Minibinder mutations against a Single Cache domain-containing protein

A tyrosine on one of the target's helices, with a leucine and an aspartate close by, is the landmark of this site. The target is a Single Cache domain-containing protein from Alphaproteobacteria, and the binder is a helical miniprotein of 74 residues. All structures and outcomes here are computed, so statements about binding are predictions, not measurements.

Target sequence: MEVYMNYLKIFFFSIFLISFMSKSISKDFGTEEEAKNMLNRAVNLINYDKAYALNIFTERTGGFNFKDLYPFCADDSGILTGHPFNVGFDLLDFIDSDGKNVGEEFLKVAKVGKINKVTFKITYPLDTIKKKDKEYIKTALVTKVSDQICAVGYHNN

Starting binder: MTRKEYYLNLLQEVREAVQDPESKGYSLDELEHMLKAAVEDVKKEESFSPETKEFLLKKIEEVYKKLQEVMKEQ

Co-folded model of the target and the binder:
């Protein structure tokens, strides 16, 4: 009786832990379709009121903070004009770990009325909860609206 | 377009997507997030009269109730 109950407790803990980890992983990142929806909404807001839109993107309001997704915009020279963290950053200084000039690719592919993709590598600062540095492959959906180059990035699998 | 019209257009897009989320490419979680954000944005909007806020918040609530019914059926 006592030995059987100990094995049962160990078995339940293992199952619970596996289920918990799977659920957390599947809900952390937005999908490509969710990123596209957010980019389209961001374009509509820029077309409505550019200054208002850029402030909304920077303050992460307006529903532009779903999962890990956020829009950002730069001017034609590549200077970020709306971004949750990095307004004023020069995209041409963004070189990924493979030596790709990611900002140069953004400027190159940004076109009015089209959504193009730029894929790049990124390493996040260690999250104190996760306690890991990890390299991810991200894809940015990139377009141009008004005088702004706007994008929403999502994590590749 | 006015700020009020911007929100009414947003709500119409959400309303249409709630009726057929698969064909519109929206997840139900996206739609819920958009409605919750719209509530906060409308409450904070200093250019709106109290009457405009009440009108828009009631419209958002109507769409949210429909979304909740669809989410229960999932």
């Amino acid at each position: 009786m006592e030995v059987y109950m100990n094995y049962l407790k160990i078995f339940f803990f293992s199952i619970f832990l596996i289920s918990f980890m799977s659920k957390s992983i599947s809900k952390d990142f937005g999908t490509e379709e969710e990123a596209k929806n957010m980019l389209n909404r961001a374009v509509n807001l820029i077309n409505y009121d550019k200054a208002y839109a850029l402030n909304i993107f920077t303050e992460r309001t307006g529903g532009f903070n779903f999962k890990d997704l956020y829009p950002f915009c730069a001017d034609d020279s590549g200077i970020l004009t709306g971004h949750p963290f990095n307004v004023g950053f020069d995209l041409l200084d963004f070189i990924d770990s493979d030596g790709k000039n990611v900002g140069e690719e953004f400027l190159k592919v940004a076109k009015v009325g089209k959504i193009n993709k730029v894929t790049f590598k990124i390493t996040y600062p260690l999250d104190t909860i996760k306690k890991k540095d990890k390299e991810y492959i991200k894809t940015a959906l990139v377009t141009k609206v008004s005088d702004q180059i706007c994008a929403v990035g999502y994590h590749n699998n | 377009m006015t700020r009020k019209e911007y929100y009414l257009n947003l709500l119409q897009e959400v309303r249409e997507a709630v009726q057929d989320p698969e064909s519109k490419g929206y997840s139900l979680d996206e739609l819920e997030h958009m409605l919750k954000a719209a509530v906060e944005d409308v409450k904070k909007e200093e250019s709106f009269s109290p009457e405009t806020k009440e009108f828009l918040l009631k419209k958002i609530e109507e769409v949210y109730k429909k979304l909740q019914e669809v989410m229960k059926e999932q």

The binder's first helix lies against target Leu45, Tyr48, Asp49 and Tyr52. The following loop and second helix meet target Glu34, Asn37, Arg41 and the loop from Gly62 to Phe66. Mutations always refer to the binder, and each candidate is built from and compared with the working design, the best so far.

The first candidate combines Y6E, S27A, M34I and D41E. Binder Tyr6 packs on target Leu45 and Tyr48, Ser27 hydrogen-bonds to Glu34, Met34 rests on Arg41, and Asp41 bonds to the Gly62 backbone. The variant's predicted affinity sinks far below the working design's. No reliable pose emerges. Placing a charge against leucine may be costly, but the four effects cannot be separated.

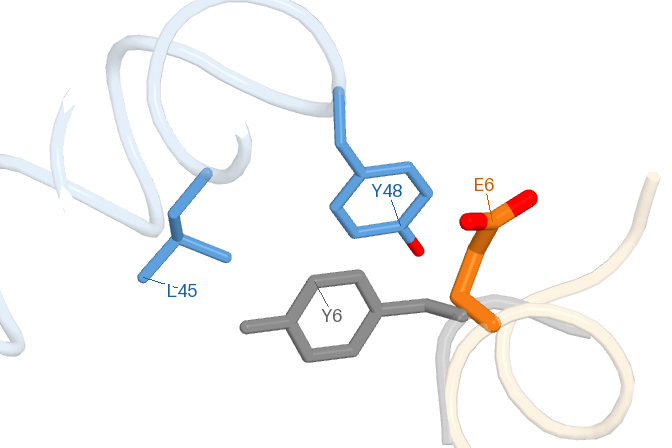
Y6E overlaid on the earlier pose near target Leu45 and Tyr48, with the old side chain gray, the new one orange and target residues blue. The close-ups each come from a single predicted structure, whose polar contacts are dashed; the text counts only contacts that most of the models share.

Y6Q, E30H, M34H and E45D again change binder Tyr6 and Met34. They also replace Glu30, which hydrogen-bonds to target Asn37 and lies against Phe66 and the like-charged Glu34, and Glu45, which grazes target Tyr52. Computed affinity turns out far lower. The model cannot place this binder confidently, and no single mutation can be blamed.

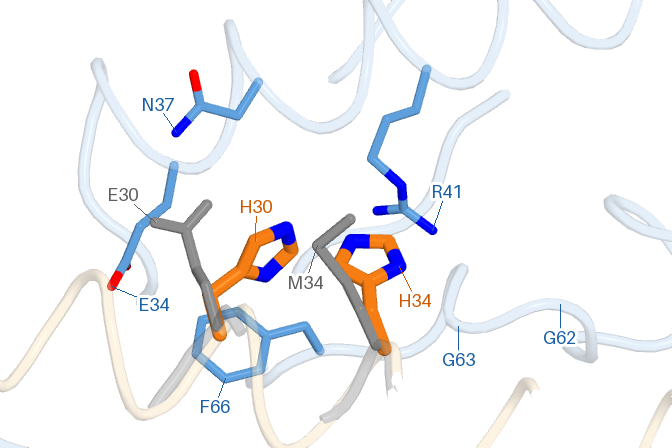
E30H and M34H overlaid on the earlier pose near target Glu34, Asn37, Arg41 and Phe66.

G25K adds a side chain to a binder loop glycine whose backbone hydrogen-bonds to target Asn37. With it, the binder is predicted to grip better. Lys25 makes the same backbone bond, so the contacts do not explain the gain. G25K joins the working design.

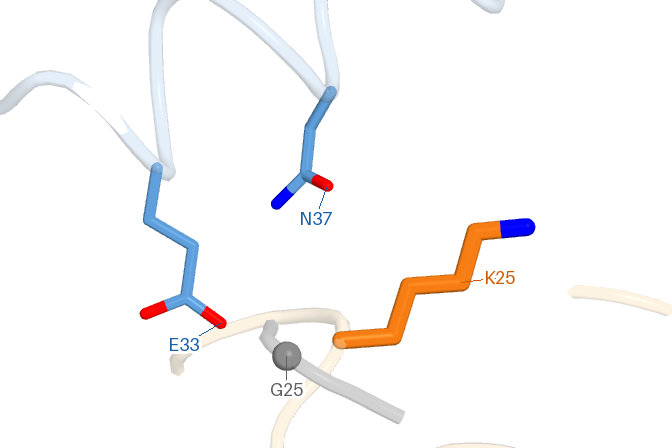
G25K beside target Glu33 and Asn37.

R3Q replaces an arginine in the first helix that forms a salt bridge with target Asp49, packs on Tyr48 and Tyr52, and makes two hydrogen bonds to Tyr48, one involving backbone. The variant's modelled affinity falls far below the working design's. Gln3 keeps only the Tyr52 packing, and the pose shifts. Shorter and uncharged, glutamine apparently cannot tie these three target residues together.

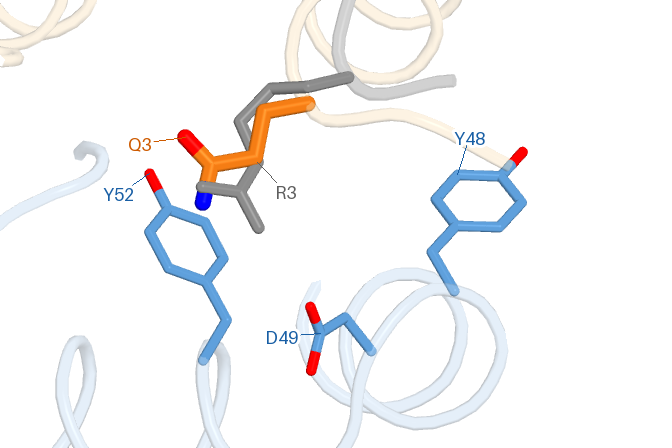
R3Q beside target Tyr48, Asp49 and Tyr52.

Y6N alone replaces the binder ring that covers target Leu45 and Tyr48. Predicted affinity turns out much lower, with no dependable pose. A small polar amide probably leaves this hydrophobic patch poorly covered.

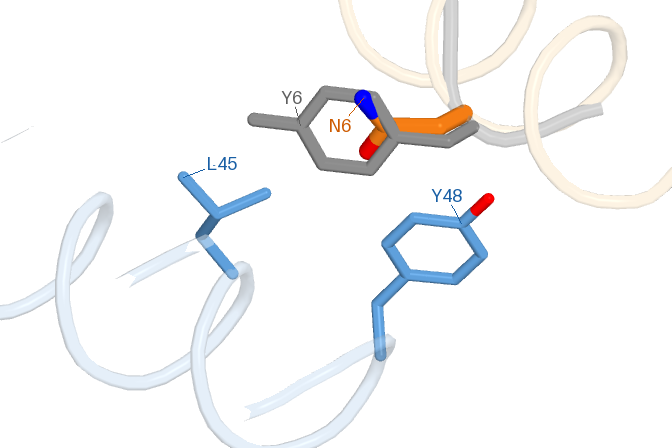
Y6N overlaid on the earlier pose near target Leu45 and Tyr48.

R3K, Y26W, E30P and E45D come together. Binder Arg3 bridges to target Asp49, Tyr26 packs on Asn37, Glu30 bonds to that same asparagine, and Glu45 brushes Tyr52. This binder is expected to grip far worse, and its placement is uncertain. Proline may disturb the second helix and lysine may not reproduce arginine's bonds, though neither is tested alone.

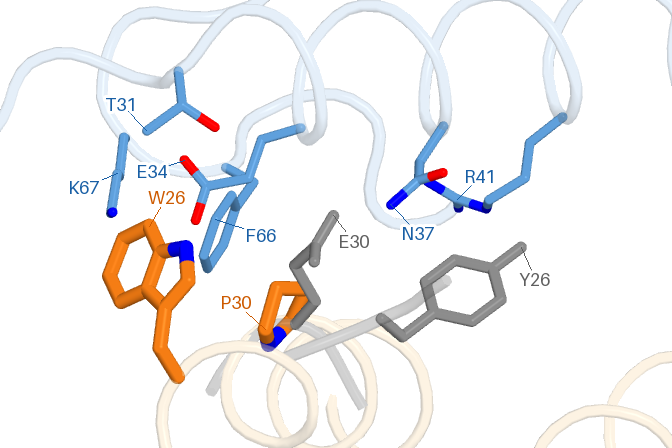
E30P and Y26W overlaid on the earlier pose near target Glu34, Asn37, Arg41 and Phe66.

Y6W puts a larger ring where binder Tyr6 meets target Leu45 and Tyr48. The variant's predicted affinity rises above the working design's. Trp6 keeps both contacts and also reaches target Asn44, so the gain plausibly comes from covering more of the helix with a hydrophobic side chain. Y6W is carried forward alongside G25K.

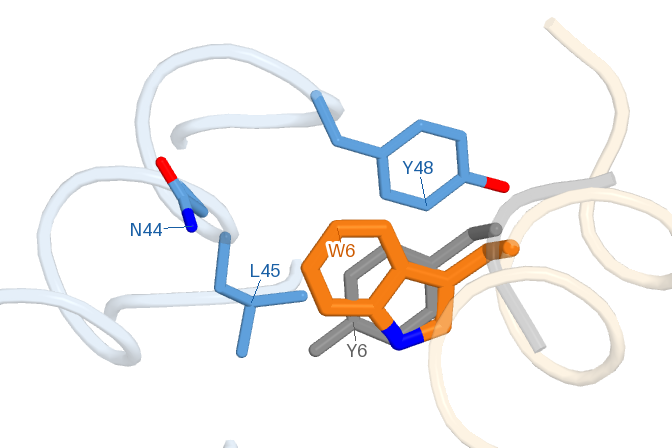
Y6W beside target Asn44, Leu45 and Tyr48.

The next candidate carries K24S, K25V, H33L and D41E. Binder Lys24 skims target Glu33, and the Lys25 backbone bonds to Asn37. His33 packs on target Gly63, Asn65 and Phe66 and hydrogen-bonds to Asn65, while Asp41 bonds to the Gly62 backbone. Computed affinity turns out far lower, without a credible pose. Leucine cannot make the histidine's side-chain hydrogen bond, but any of the four changes could contribute.

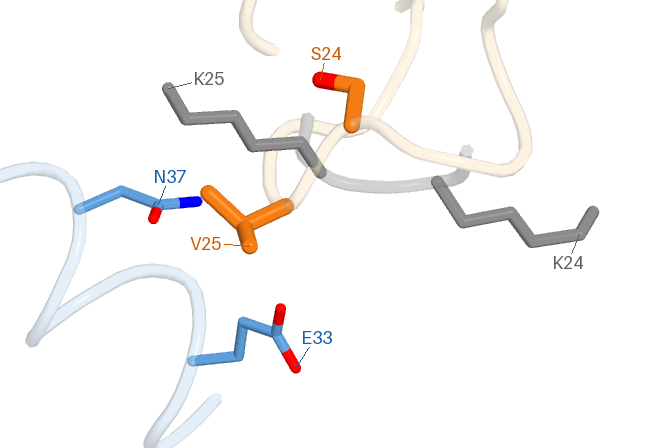
K25V and K24S overlaid on the earlier pose near target Glu33 and Asn37.

W6L substitutes an aliphatic side chain for the tryptophan on target Asn44, Leu45 and Tyr48. With it, the binder is predicted to grip about the same. Leu6 still packs on Leu45 and Tyr48, although the Asn44 contact goes, as does binder Tyr7's hydrogen bond to target Tyr52. This suggests that hydrophobic packing matters more here than a ring or the reach to Asn44. The working design keeps Trp6.

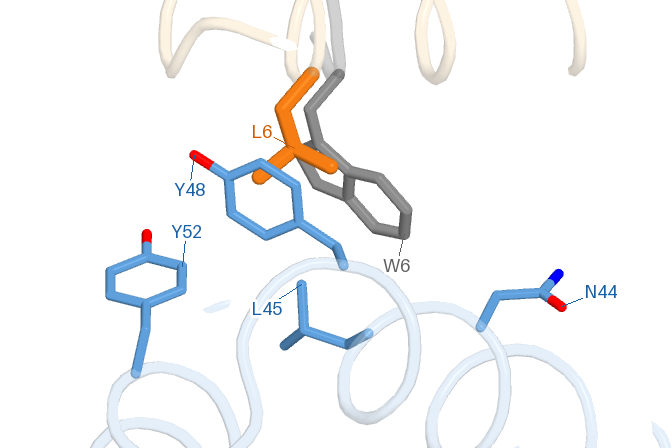
W6L beside target Asn44, Leu45, Tyr48 and Tyr52.

M1D, E30A, H33Q and A37V span both contact regions. Binder Met1 rests on target Tyr48, Glu30 and His33 hydrogen-bond to Asn37 and Asn65 respectively, and Ala37 lightly touches Gly62 and Gly63. The variant's modelled affinity drops far below the working design's. With no trustworthy pose, lost packing, lost hydrogen bonds and crowding at the glycines all remain possible causes.

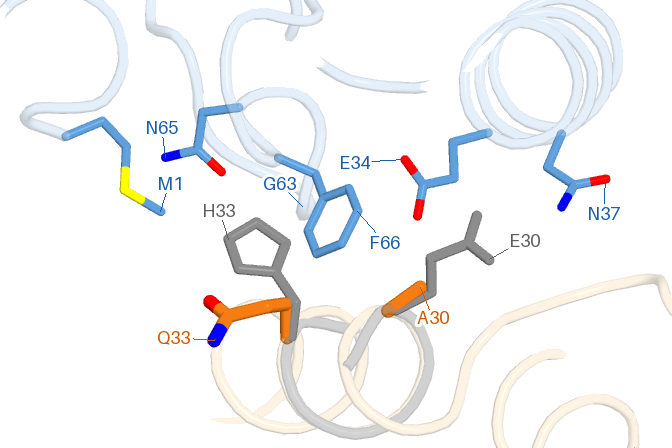
E30A and H33Q overlaid on the earlier pose near target Glu34, Asn37, Asn65 and Phe66.

R3K, Y7F, D29N and E30V alter binder Arg3 at target Tyr48 and Asp49, Tyr7 with its hydrogen bond to Tyr52, and Asp29 and Glu30, which both lie against Phe66. Predicted affinity turns out much lower, and the model settles on no clear pose. Keeping a positive charge at position 3 is not enough in this combination, though lysine itself may not be responsible.

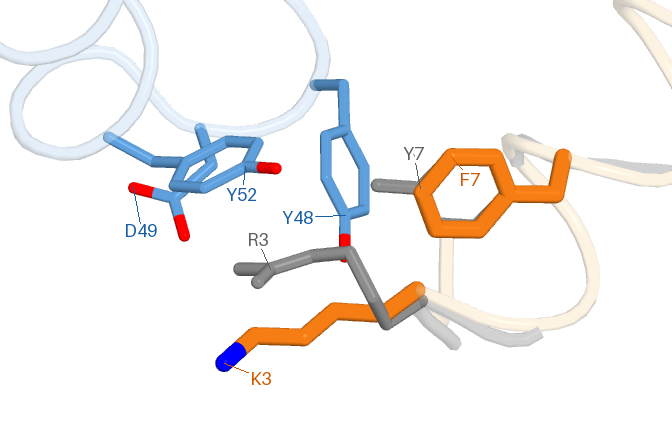
R3K and Y7F overlaid on the earlier pose near target Tyr48, Asp49 and Tyr52.

R3F sets an aromatic ring where binder Arg3 engages target Tyr48, Asp49 and Tyr52. The binder is expected to grip far worse and has no convincing pose. Phenylalanine could in principle pack on tyrosines, but it offers neither charge nor side-chain hydrogen bonds. Together with R3Q, this points to arginine's polar interactions as important.

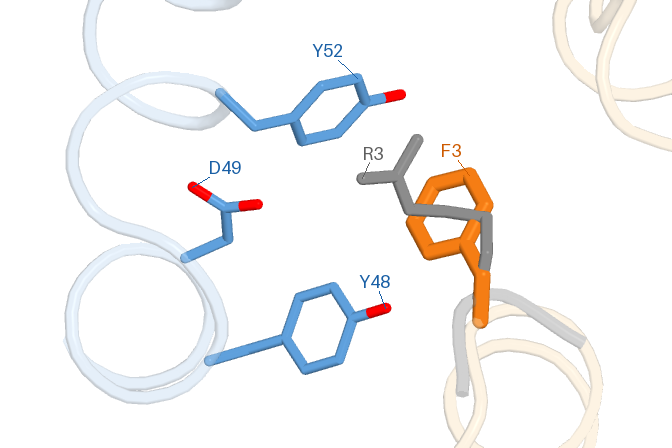
R3F with target Tyr48, Asp49 and Tyr52.

P50E changes a proline in the binder's third helix that has no lasting contact with the target. The variant's predicted affinity stays about level with the working design's. Glu50 makes no steady contact either, which fits the neutral result, and the mutation is not kept.

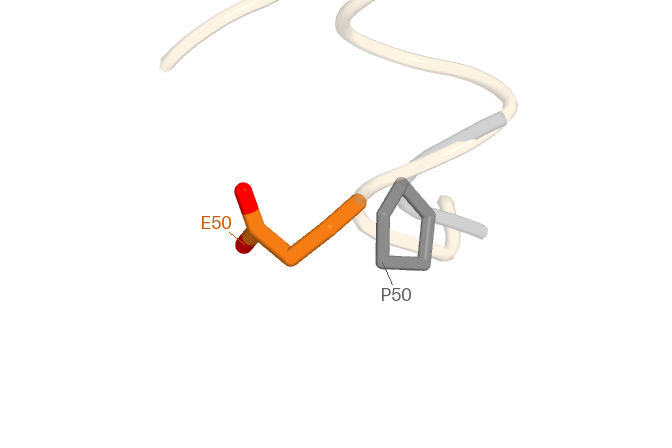
P50E, with no target residue near enough to be drawn.

S27D changes a binder loop serine that, in the working design, only grazes target Glu34 and Phe66. Computed affinity turns out far lower, with no reliable pose. A likely reason is repulsion from the added negative charge, since target Glu34 already has binder Glu30 close by.

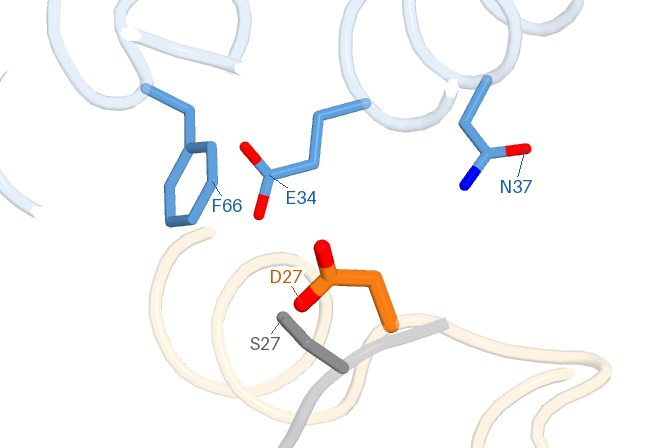
S27D overlaid on the earlier pose near target Glu34, Asn37 and Phe66.

R3H, K25G, Y26F and S27A replace the arginine that pairs with target Asp49, along with three binder loop residues: Lys25 and Tyr26 at target Asn37, and Ser27 near Glu34. With these, the binder is predicted to grip much worse, and its pose is unresolved. Losing Arg3 and undoing G25K both fit earlier results, but their shares are unknown.

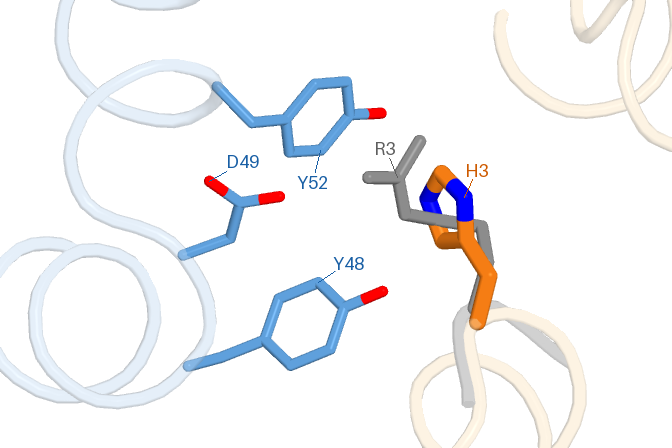
R3H overlaid on the earlier pose near target Tyr48, Asp49 and Tyr52.

Another candidate combines Y7F, H33N, P50E and F55E. Binder Tyr7 hydrogen-bonds to target Tyr52, and His33 bonds to Asn65 while packing on it, Gly63 and Phe66. Pro50 and Phe55, in the third helix, make no steady target contact. The variant's predicted affinity rises above the working design's. Phe7 only brushes Tyr52, while Asn33 hydrogen-bonds to the Gly63 backbone and still packs on Phe66. Binder Ala37 now packs on target Gly62, and neither new glutamate holds a contact. The smaller asparagine may let the second helix sit closer to the target loop, but no variant isolates it, and P50E alone is neutral. All four mutations are kept.

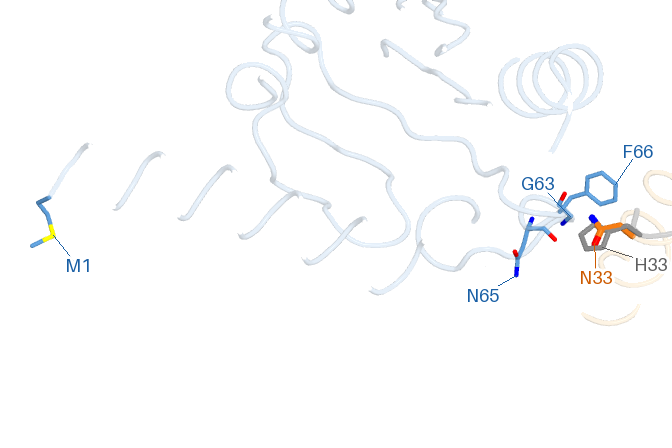
H33N beside target Gly63, Asn65 and Phe66.

This is the best design overall, differing from the start by Y6W, Y7F, G25K, H33N, P50E and F55E. Its modelled interface is confident, and its predicted binding is far better than the starting binder's.

Final binder: MTRKEWFLNLLQEVREAVQDPESKKYSLDELENMLKAAVEDVKKEESFSEETKEELLKKIEEVYKKLQEVMKEQ

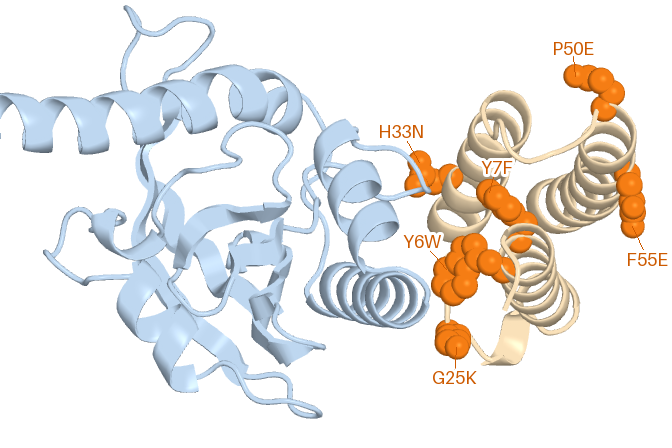
The final complex, with the target pale blue, the binder pale orange and side chains that differ from the start as orange spheres.

The predictions favor a binder that holds two patches of this target. At Tyr48, Asp49 and Tyr52, they favor arginine at binder position 3, which supplies charge, hydrogen bonds and packing together. Against target Leu45 and Tyr48, position 6 needs a sizeable hydrophobic side chain: tryptophan improves on tyrosine, and leucine does about as well as tryptophan. The hydrogen bond from position 7 to target Tyr52 appears dispensable.

At the second patch, the favored design has Lys25, Tyr26 and Glu30 around target Asn37, Tyr26 and Met34 on Arg41, and Asp29, Glu30 and Asn33 on Phe66. Binder Asn33 and Asp41 hydrogen-bond to the backbone of the target's paired glycines, with the small Ala37 packed alongside. Apart from Lys25, these choices are not tested singly and are less certain. The predictions argue against glutamine or phenylalanine at position 3, a small polar residue at position 6, and an acidic residue at position 27, close to target Glu34.